The target was ribosomal protein L7Ae/L30e/S12e/Gadd45 from Halanaerobiales.

Target sequence: MINDNNNNKMLVGSKQTLKAIKNNEVKKIFLAEDIDQPLKFKILQAVKNNNIPIEIFASKNELGRVCGIDVSAATAALLK

Starting nanobody, numbered sequentially along the chain: EVQLVESGGGTVQPGGSLRLSCEVSGTSVIYYFYGWDRQAPGKQRELVATIDRLGDQLYADSVKGRFAISRDKDKNTVYLEMNNLKPEDTAVYYCDVLFRESGSTPHYLSWGQGTQVTVSS

In silico complex, binder last:
């Protein structure tokens, strides 16, 4: 569970995560290995270009669970 | 420790081909993604191609159909076959990996010296 991170805002979703990276608002990225291919490329590029710490989860279901939501998640971002 | 050694660059005419190689060394490591970046003078570093542990390949739109990434698991070597090269492909090409060592979090290593590719018209 990432509940202790909720004093600092957590974003779930690839578009929101990419926007936050571009605005230099992201402390850490969480990525599911089975993310859809076009989004995987964009997230990896953004993480590398901005030198952002990343954690890898085996599946979207697992990441959804640790984000505390009832659905799967492809990416999530812990905000500064 | 993980090390990357890039090779295979050179100067070619438009329409030419090159094959880049990246030898990845390290023990007791999980490798998640292998990739190639490039950086042209005055431009941002750009991810060109990536291949994951299962062999799934992804490419930048600018190189689709012309570049092919592949991996030799036995040699832990990643290749980038570049065909139909164009002047805009001129850049320093860097190999990178996203990996995890025991007891640490995943991170990228992309600090190899790079290999220059020049496409002169």
């Amino acid at each position: 569970m990432i509940n202790d991170n909720n004093n600092n805002k957590m974003l779930v979703g690839s578009k929101q995560t990419l926007k936050a990276i571009k605005n230099n608002e992201v402390k850490k990225i969480f990525l599911a290995e089975d993310i859809d291919q076009p989004l995987k490329f964009k997230i990896l590029q953004a993480v590398k270009n901005n030198n952002i710490p990343i954690e890898i989860f085996a599946s979207k279901n697992e990441l959804g669970r640790v984000c505390g939501i009832d659905v799967s998640a492809a990416t999530a971002a812990l905000l500064k | 420790e993980v090390q990357l050694v890039e090779s295979g660059g050179g100067t070619v005419q438009p329409g030419g081909s090159l094959r880049l190689s990246c030898e990845v060394s390290g023990t007791s490591v999980i490798y998640y993604f292998y990739g190639w970046d490039r950086q042209a003078p005055g431009k941002q570093r750009e991810l060109v191609a990536t291949i994951d542990r299962l062999g799934d390949q992804l490419y930048a739109d600018s190189v689709k159909g012309r570049f092919a990434i592949s991996r030799d698991k036995d040699k832990n070597t990643v290749y980038l076959e570049m065909n139909n090269l164009k002047p805009e492909d001129t850049a320093v090409y860097y190999c990178d990996v996203l990996f995890r060592e025991s007891g640490s979090t995943p991170h990228y290593l992309s600090w190899g010296q790079g290999t220059q590719v020049t496409v002169s018209s």

All structures and outcomes here come from computation, and no affinity was measured.

## Variant 1: Y32F, D96P

Together, Y32F and D96P severely compromised predicted affinity relative to the starting design. No reliable binding arrangement emerged. In the starting nanobody, Y32 in CDR1 lay against target E33 and I56, while D96 in CDR3 formed a salt bridge with target K48. The replacements removed a hydroxyl and a charge, and proline also constrains the backbone, but their effects could not be separated.

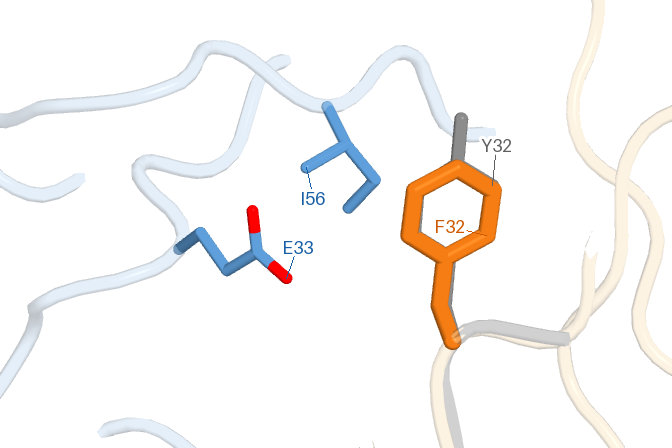
Y32F beside target E33 and I56, with the old side chain gray, the new one orange and target residues blue. Only one of the repeated predictions is pictured each time, with dashes for its possible hydrogen bonds; a bond that most other predictions lack is treated as absent in the text.

## Variant 2: R53K

After R53K, the binder showed a loss in predicted affinity, and its placement became uncertain. R53 in CDR2 had formed a salt bridge with target E33. Lysine kept the positive charge, so arginine's longer reach or broader hydrogen-bonding group probably mattered.

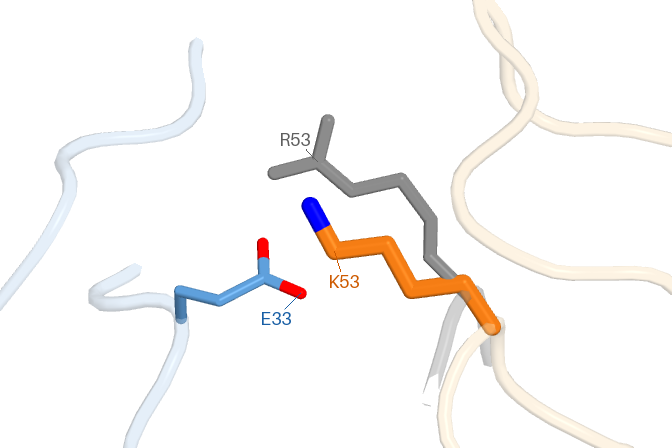
R53K beside target E33.

## Variant 3: Y32H

With Y32H, computed affinity decreased relative to the working design, still the starting sequence. The complex could not be modelled reliably. Histidine's smaller, more polar ring may have been a poor substitute for tyrosine against target E33 and the nonpolar I56.

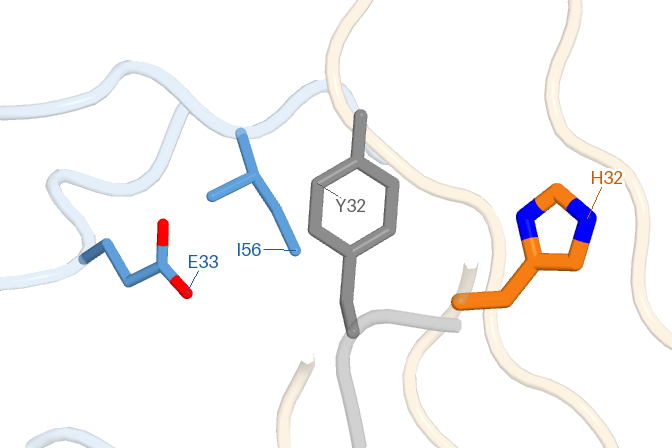
Y32H beside target E33 and I56.

## Variant 4: Y32T

Y32T weakened predicted binding. Again there was no dependable model of the complex. Threonine offered a hydroxyl on a much shorter side chain, suggesting that this group could not make up for the ring that had covered target E33 and I56.

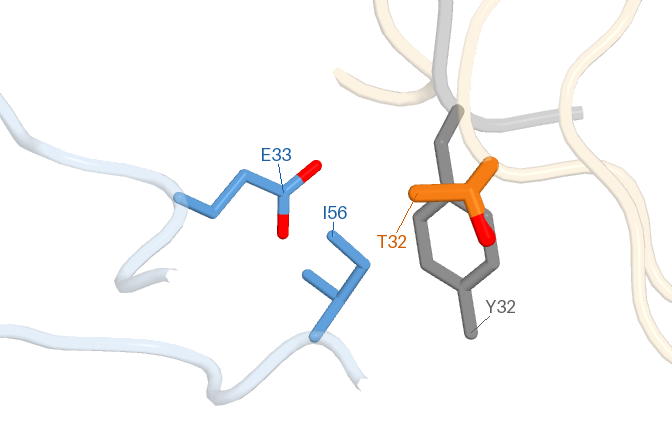
Y32T beside target E33 and I56.

## Variant 5: Y108M

After Y108M, predicted affinity was on a par with the working design. Neither side chain at this CDR3 position touched the target consistently, which probably explained the tolerance. Binder D96 lost its packing against target K48 at no evident cost. The replacement was not kept.

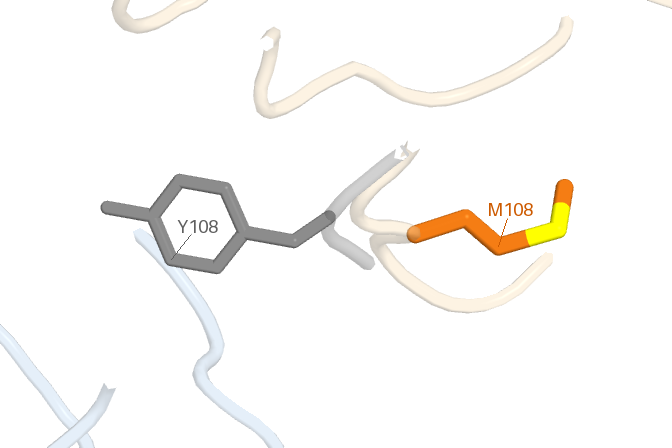
Y108M, with the old binder overlaid on the new pose and no target residue near enough to draw.

## Variant 6: R53K, Q57I

With R53K and Q57I in CDR2, computed affinity fell sharply. The binder had no well-defined placement. Its Q57 had made no stable target contact, whereas R53 had paired with target E33. The drop exceeded that of R53K alone, so isoleucine may have added a penalty, though the contacts did not show how.

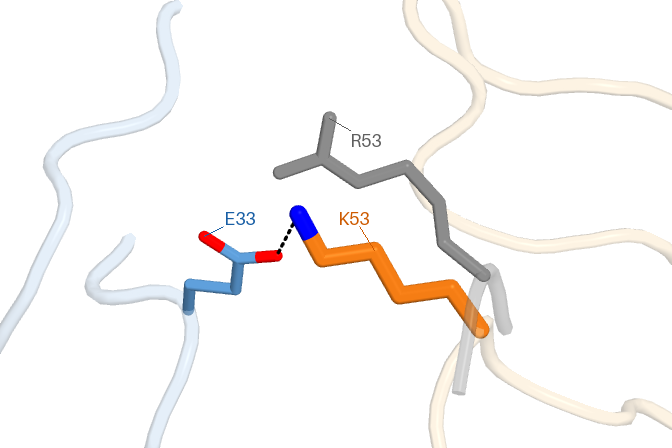
R53K beside target E33.

## Variant 7: L98I

L98I boosted predicted affinity. Leucine at this CDR3 position had rested against target I54 and I56. Isoleucine retained only I54, while binder F33 gained contact with I56. Moving the side-chain branch closer to the backbone may have let these hydrophobic residues fit together better. This became the working design.

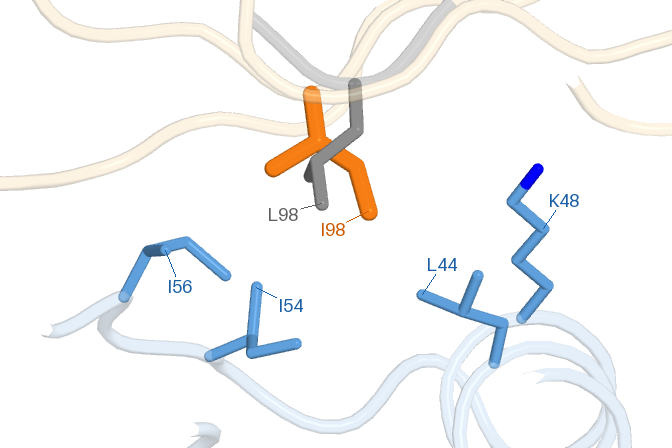
L98I among target L44, K48, I54 and I56.

## Variant 8: I30V

After I30V, expected affinity was essentially unchanged. Neither residue at this CDR1 position engaged the target steadily, so trimming a methyl group apparently mattered little. The working design kept I30.

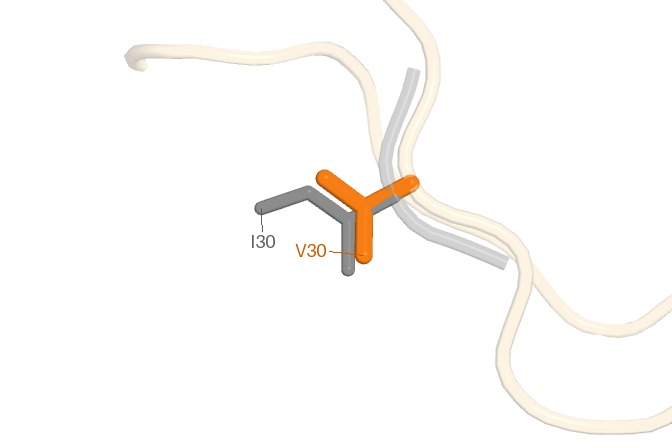
I30V, with no target residue near enough to draw.

## Variant 9: Y32V, L58I, L109Y

With Y32V, L58I and L109Y, predicted affinity decreased. Binder V32 kept target I56 but lost E33, and I58 in CDR2 preserved leucine's contacts with target Q37, K40 and F41. In CDR3, Y109 left target K48 for V47 and a hydrogen bond to the I52 backbone. Binder F33 also lost target L31, and framework L47 lost target L44 and K48. The thinner packing may have outweighed the new bond, but no single replacement could be blamed.

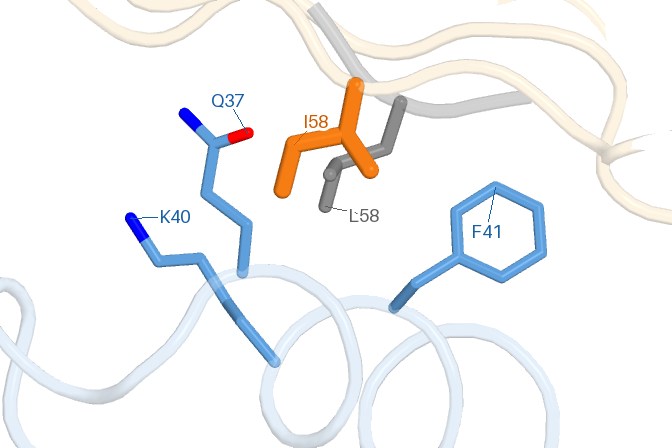
L58I beside target Q37, K40 and F41.

## Variant 10: Y32H, P106T

Y32H with P106T compromised predicted affinity. Binder H32 lost tyrosine's contacts with target E33 and I56. In CDR3, where proline had made no lasting contact, T106 hydrogen-bonded to target K28 and lay against K28 and P53. Framework W111 lost target K48. Since Y32H had already been unfavorable alone, it was the likelier cause.

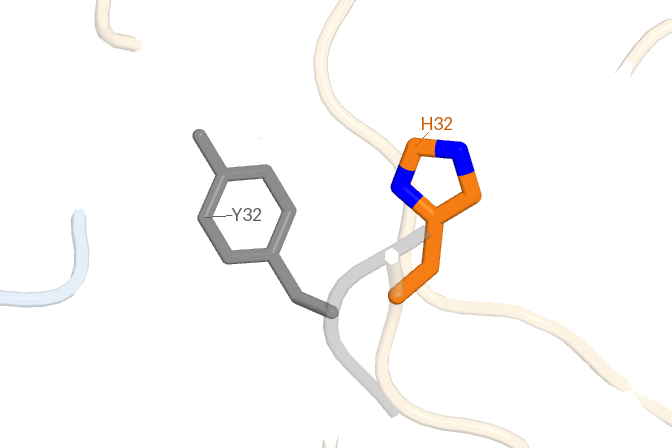
Y32H, with the old binder overlaid on the new pose and no target residue near enough to draw.

## Variant 11: L54Y, T105R, P106T

After L54Y, T105R and P106T, the binder gained predicted affinity. In CDR3, T105 had only grazed target E55, whereas the long, positive R105 formed a salt bridge with it. In CDR2, Y54 brushed target E33, which leucine had not steadily reached. Position 106 had no stable contact before or after. The new charge pair was a plausible contributor, though it was not isolated. All three replacements were carried forward.

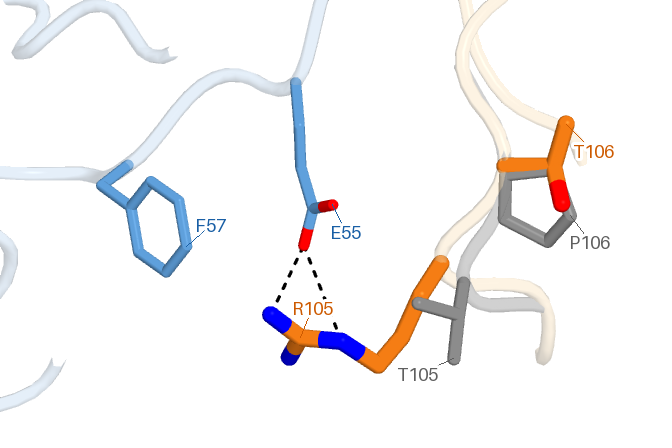
T105R and P106T near target E55 and F57.

## Variant 12: D96E, L109F

With D96E and L109F, computed affinity fell far below the working design. Binder E96 kept the salt bridge to target K48, while F109 contacted target V47 in place of K48. Framework D37 also paired with K48, and framework A60 gained target F41. These contacts did not explain the loss, although the two larger side chains may have fitted poorly near K48.

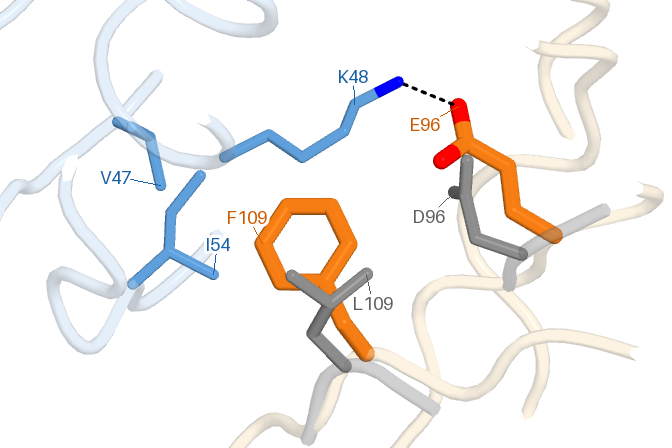
L109F and D96E among target V47, K48 and I54.

## Variant 13: D96R

D96R severely weakened predicted binding. Arginine gave up the salt bridge to target K48 and hydrogen-bonded to the backbone of target L44 and V47. Binder L47 also lost K48. New contacts from binder T106 to target P53, and hydrogen bonds from binder H107 to the target I54 backbone, did not compensate. Reversing the charge that had complemented K48 was the likely cause.

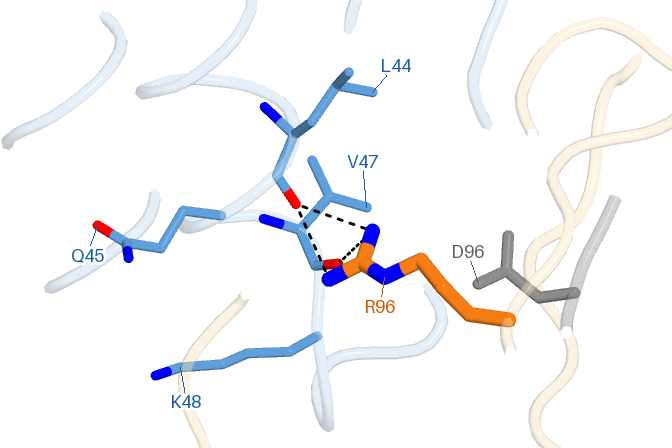
D96R among target L44, Q45, V47 and K48.

## Variant 14: L58I, L109T

After L58I and L109T, predicted affinity rose. Binder I58 retained target Q37, K40 and F41. The smaller T109 only skimmed target V47, K48 and N51, where leucine had pressed against K48. Binder I98 now reached K48, A60 gained target F41, and L47 made a backbone hydrogen bond with target Q45, while H107 lost its bond to the target I56 backbone. Less bulk at 109 may have let the binder settle against the target helix. Both replacements entered the working design.

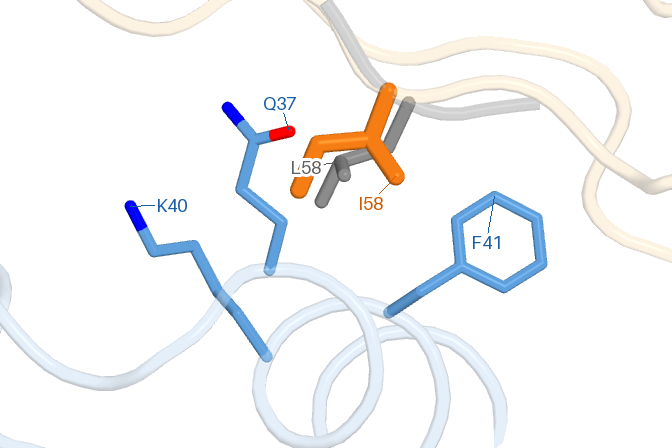
L58I beside target Q37, K40 and F41.

## Variant 15: Y32F, R105Q

With Y32F and R105Q, expected affinity decreased. Binder F32 kept target I56 and added E33, but neutral Q105 made only marginal contact with target E55, where arginine had packed and formed a salt bridge. Losing that pair was the more visible explanation, although a cost from the missing tyrosine hydroxyl could not be excluded.

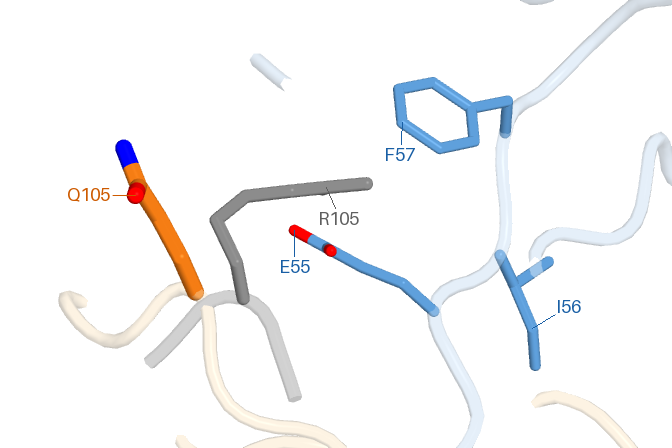
R105Q beside target E55, I56 and F57.

## Variant 16: T50K, Y54G, Y108E

T50K, Y54G and Y108E together cut predicted affinity sharply. No trustworthy arrangement remained. In the working design, T50 in CDR2 lightly touched target F41, L44 and K48, Y54 hydrogen-bonded to target E33, and Y108 now lay against target P53. Removing both rings and placing a lysine near a partly hydrophobic, already positive surface could each have contributed.

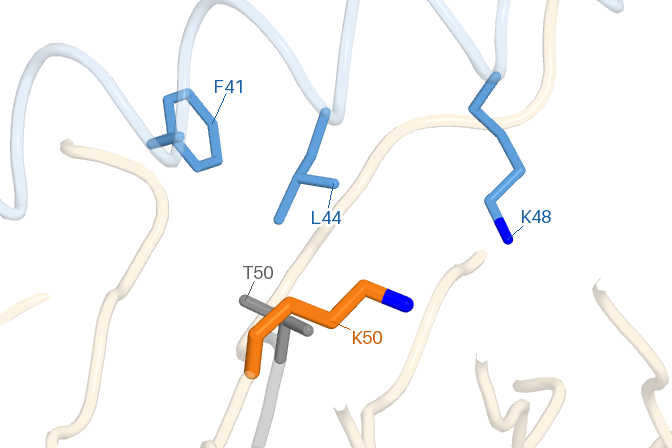
T50K beside target F41, L44 and K48.

## Variant 17: D52E, D96A

After D52E and D96A, the binder showed a large loss in predicted affinity. E52 in CDR2 kept the salt bridge to target K40, but its longer side chain brought negative charge close to target E33. Binder A96 could not pair with target K48 and scarcely reached it. Binder F33 lost target L31, while T106 gained packing against target K28. Both the repulsion and the missing bridge were plausible penalties.

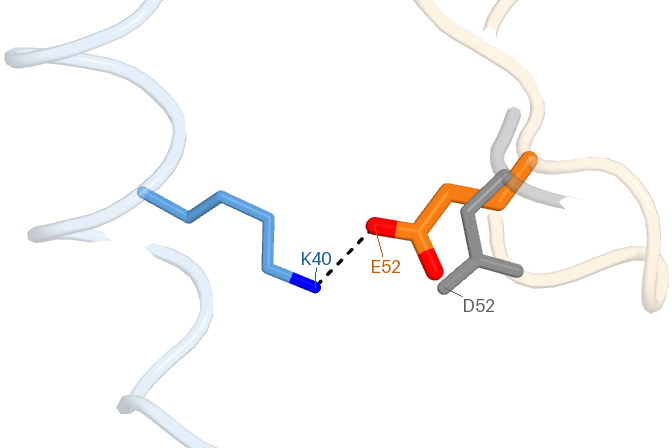
D52E beside target K40.

## Variant 18: Q57L, Y59W, I98V

With Q57L, Y59W and I98V, computed affinity decreased. Binder positions 57 and 59 stayed in glancing contact with target Q37 and F41, respectively. The shorter V98 only brushed target K48, I54 and I56, where isoleucine had rested firmly on K48. Binder T109 gained K48, but F33, L47 and A60 lost target L31, K48 and F41, respectively. This suggested looser packing, without singling out one replacement.

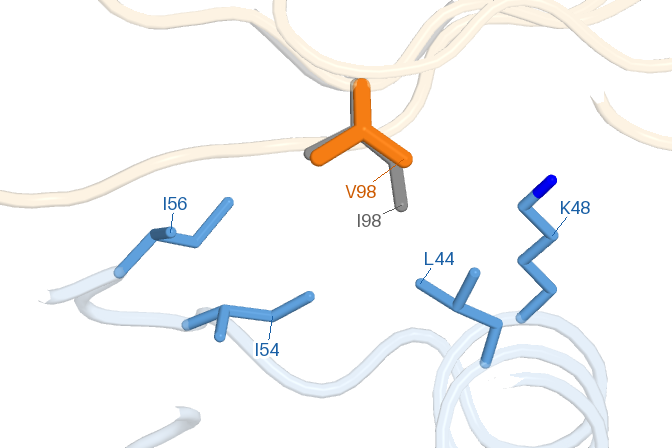
I98V among target L44, K48, I54 and I56.

## Variant 19: V29L, I58L

V29L with I58L left predicted affinity about the same. Binder position 29 in CDR1 had no consistent target contact either way, and L58 covered target Q37, K40 and F41 as isoleucine had. Binder F33 lost target L31 and A60 lost F41 without a clear penalty. The tolerance at 58 hinted that L109T had mattered more in variant 14. Neither replacement was kept.

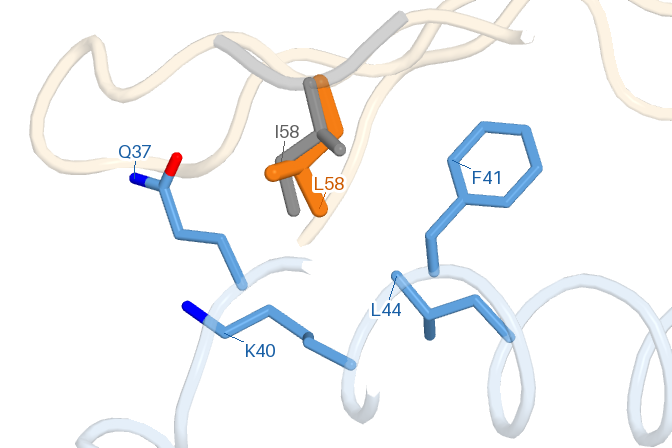
I58L among target Q37, K40, F41 and L44.

## The final design and the target's preferences

The best design was variant 14, carrying L54Y, L58I, L98I, T105R, P106T and L109T. Its predicted affinity was far above that of the start, and its interface was modelled with confidence.

Final sequence: EVQLVESGGGTVQPGGSLRLSCEVSGTSVIYYFYGWDRQAPGKQRELVATIDRYGDQIYADSVKGRFAISRDKDKNTVYLEMNNLKPEDTAVYYCDVIFRESGSRTHYTSWGQGTQVTVSS

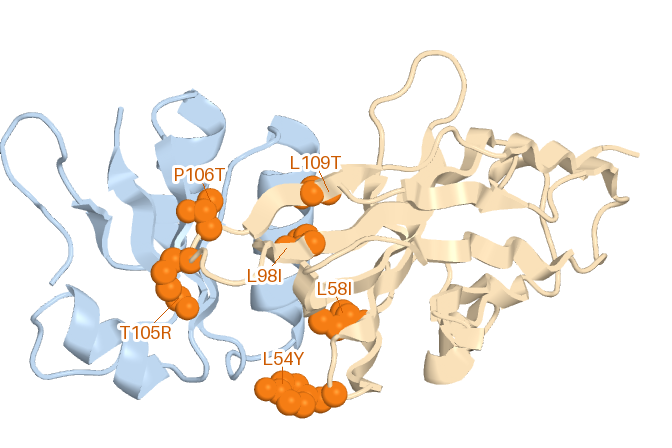
The final complex, with the target pale blue, the binder pale orange and side chains that differ from the start as orange spheres.

The predictions favored complementary charges on the binder: aspartates at 52 and 96 for target K40 and K48, and arginines at 53 and 105 for target E33 and E55. Single replacements directly supported D96 and R53, whereas the evidence for D52 and R105 came from combined changes.

They also favored a closely fitted hydrophobic surface. Binder F33, L47, I58 and A60 covered the target helix around F41 and L44, with F33 also reaching target L31 and I56. These were joined by tyrosine at 32 against target I56 and isoleucine at 98 against target K48, which binder W111 also touched. Leucine appeared to serve as well as isoleucine at 58, and a small threonine at 109 accompanied a gain. Binder Y54 hydrogen-bonded to target E33 and T106 to target K28, while H107 bonded to the backbone of the target strand at I54 and Y108 covered target P53.

The predictions argued against positive charge at binder position 96, lysine at 53, and histidine or threonine at 32. Less certainly, they disfavored removing the charge at 96 or 105, lengthening either aspartate, shrinking I98, and placing lysine at 50 or an aromatic ring at 109, all changes that were tested only in combination.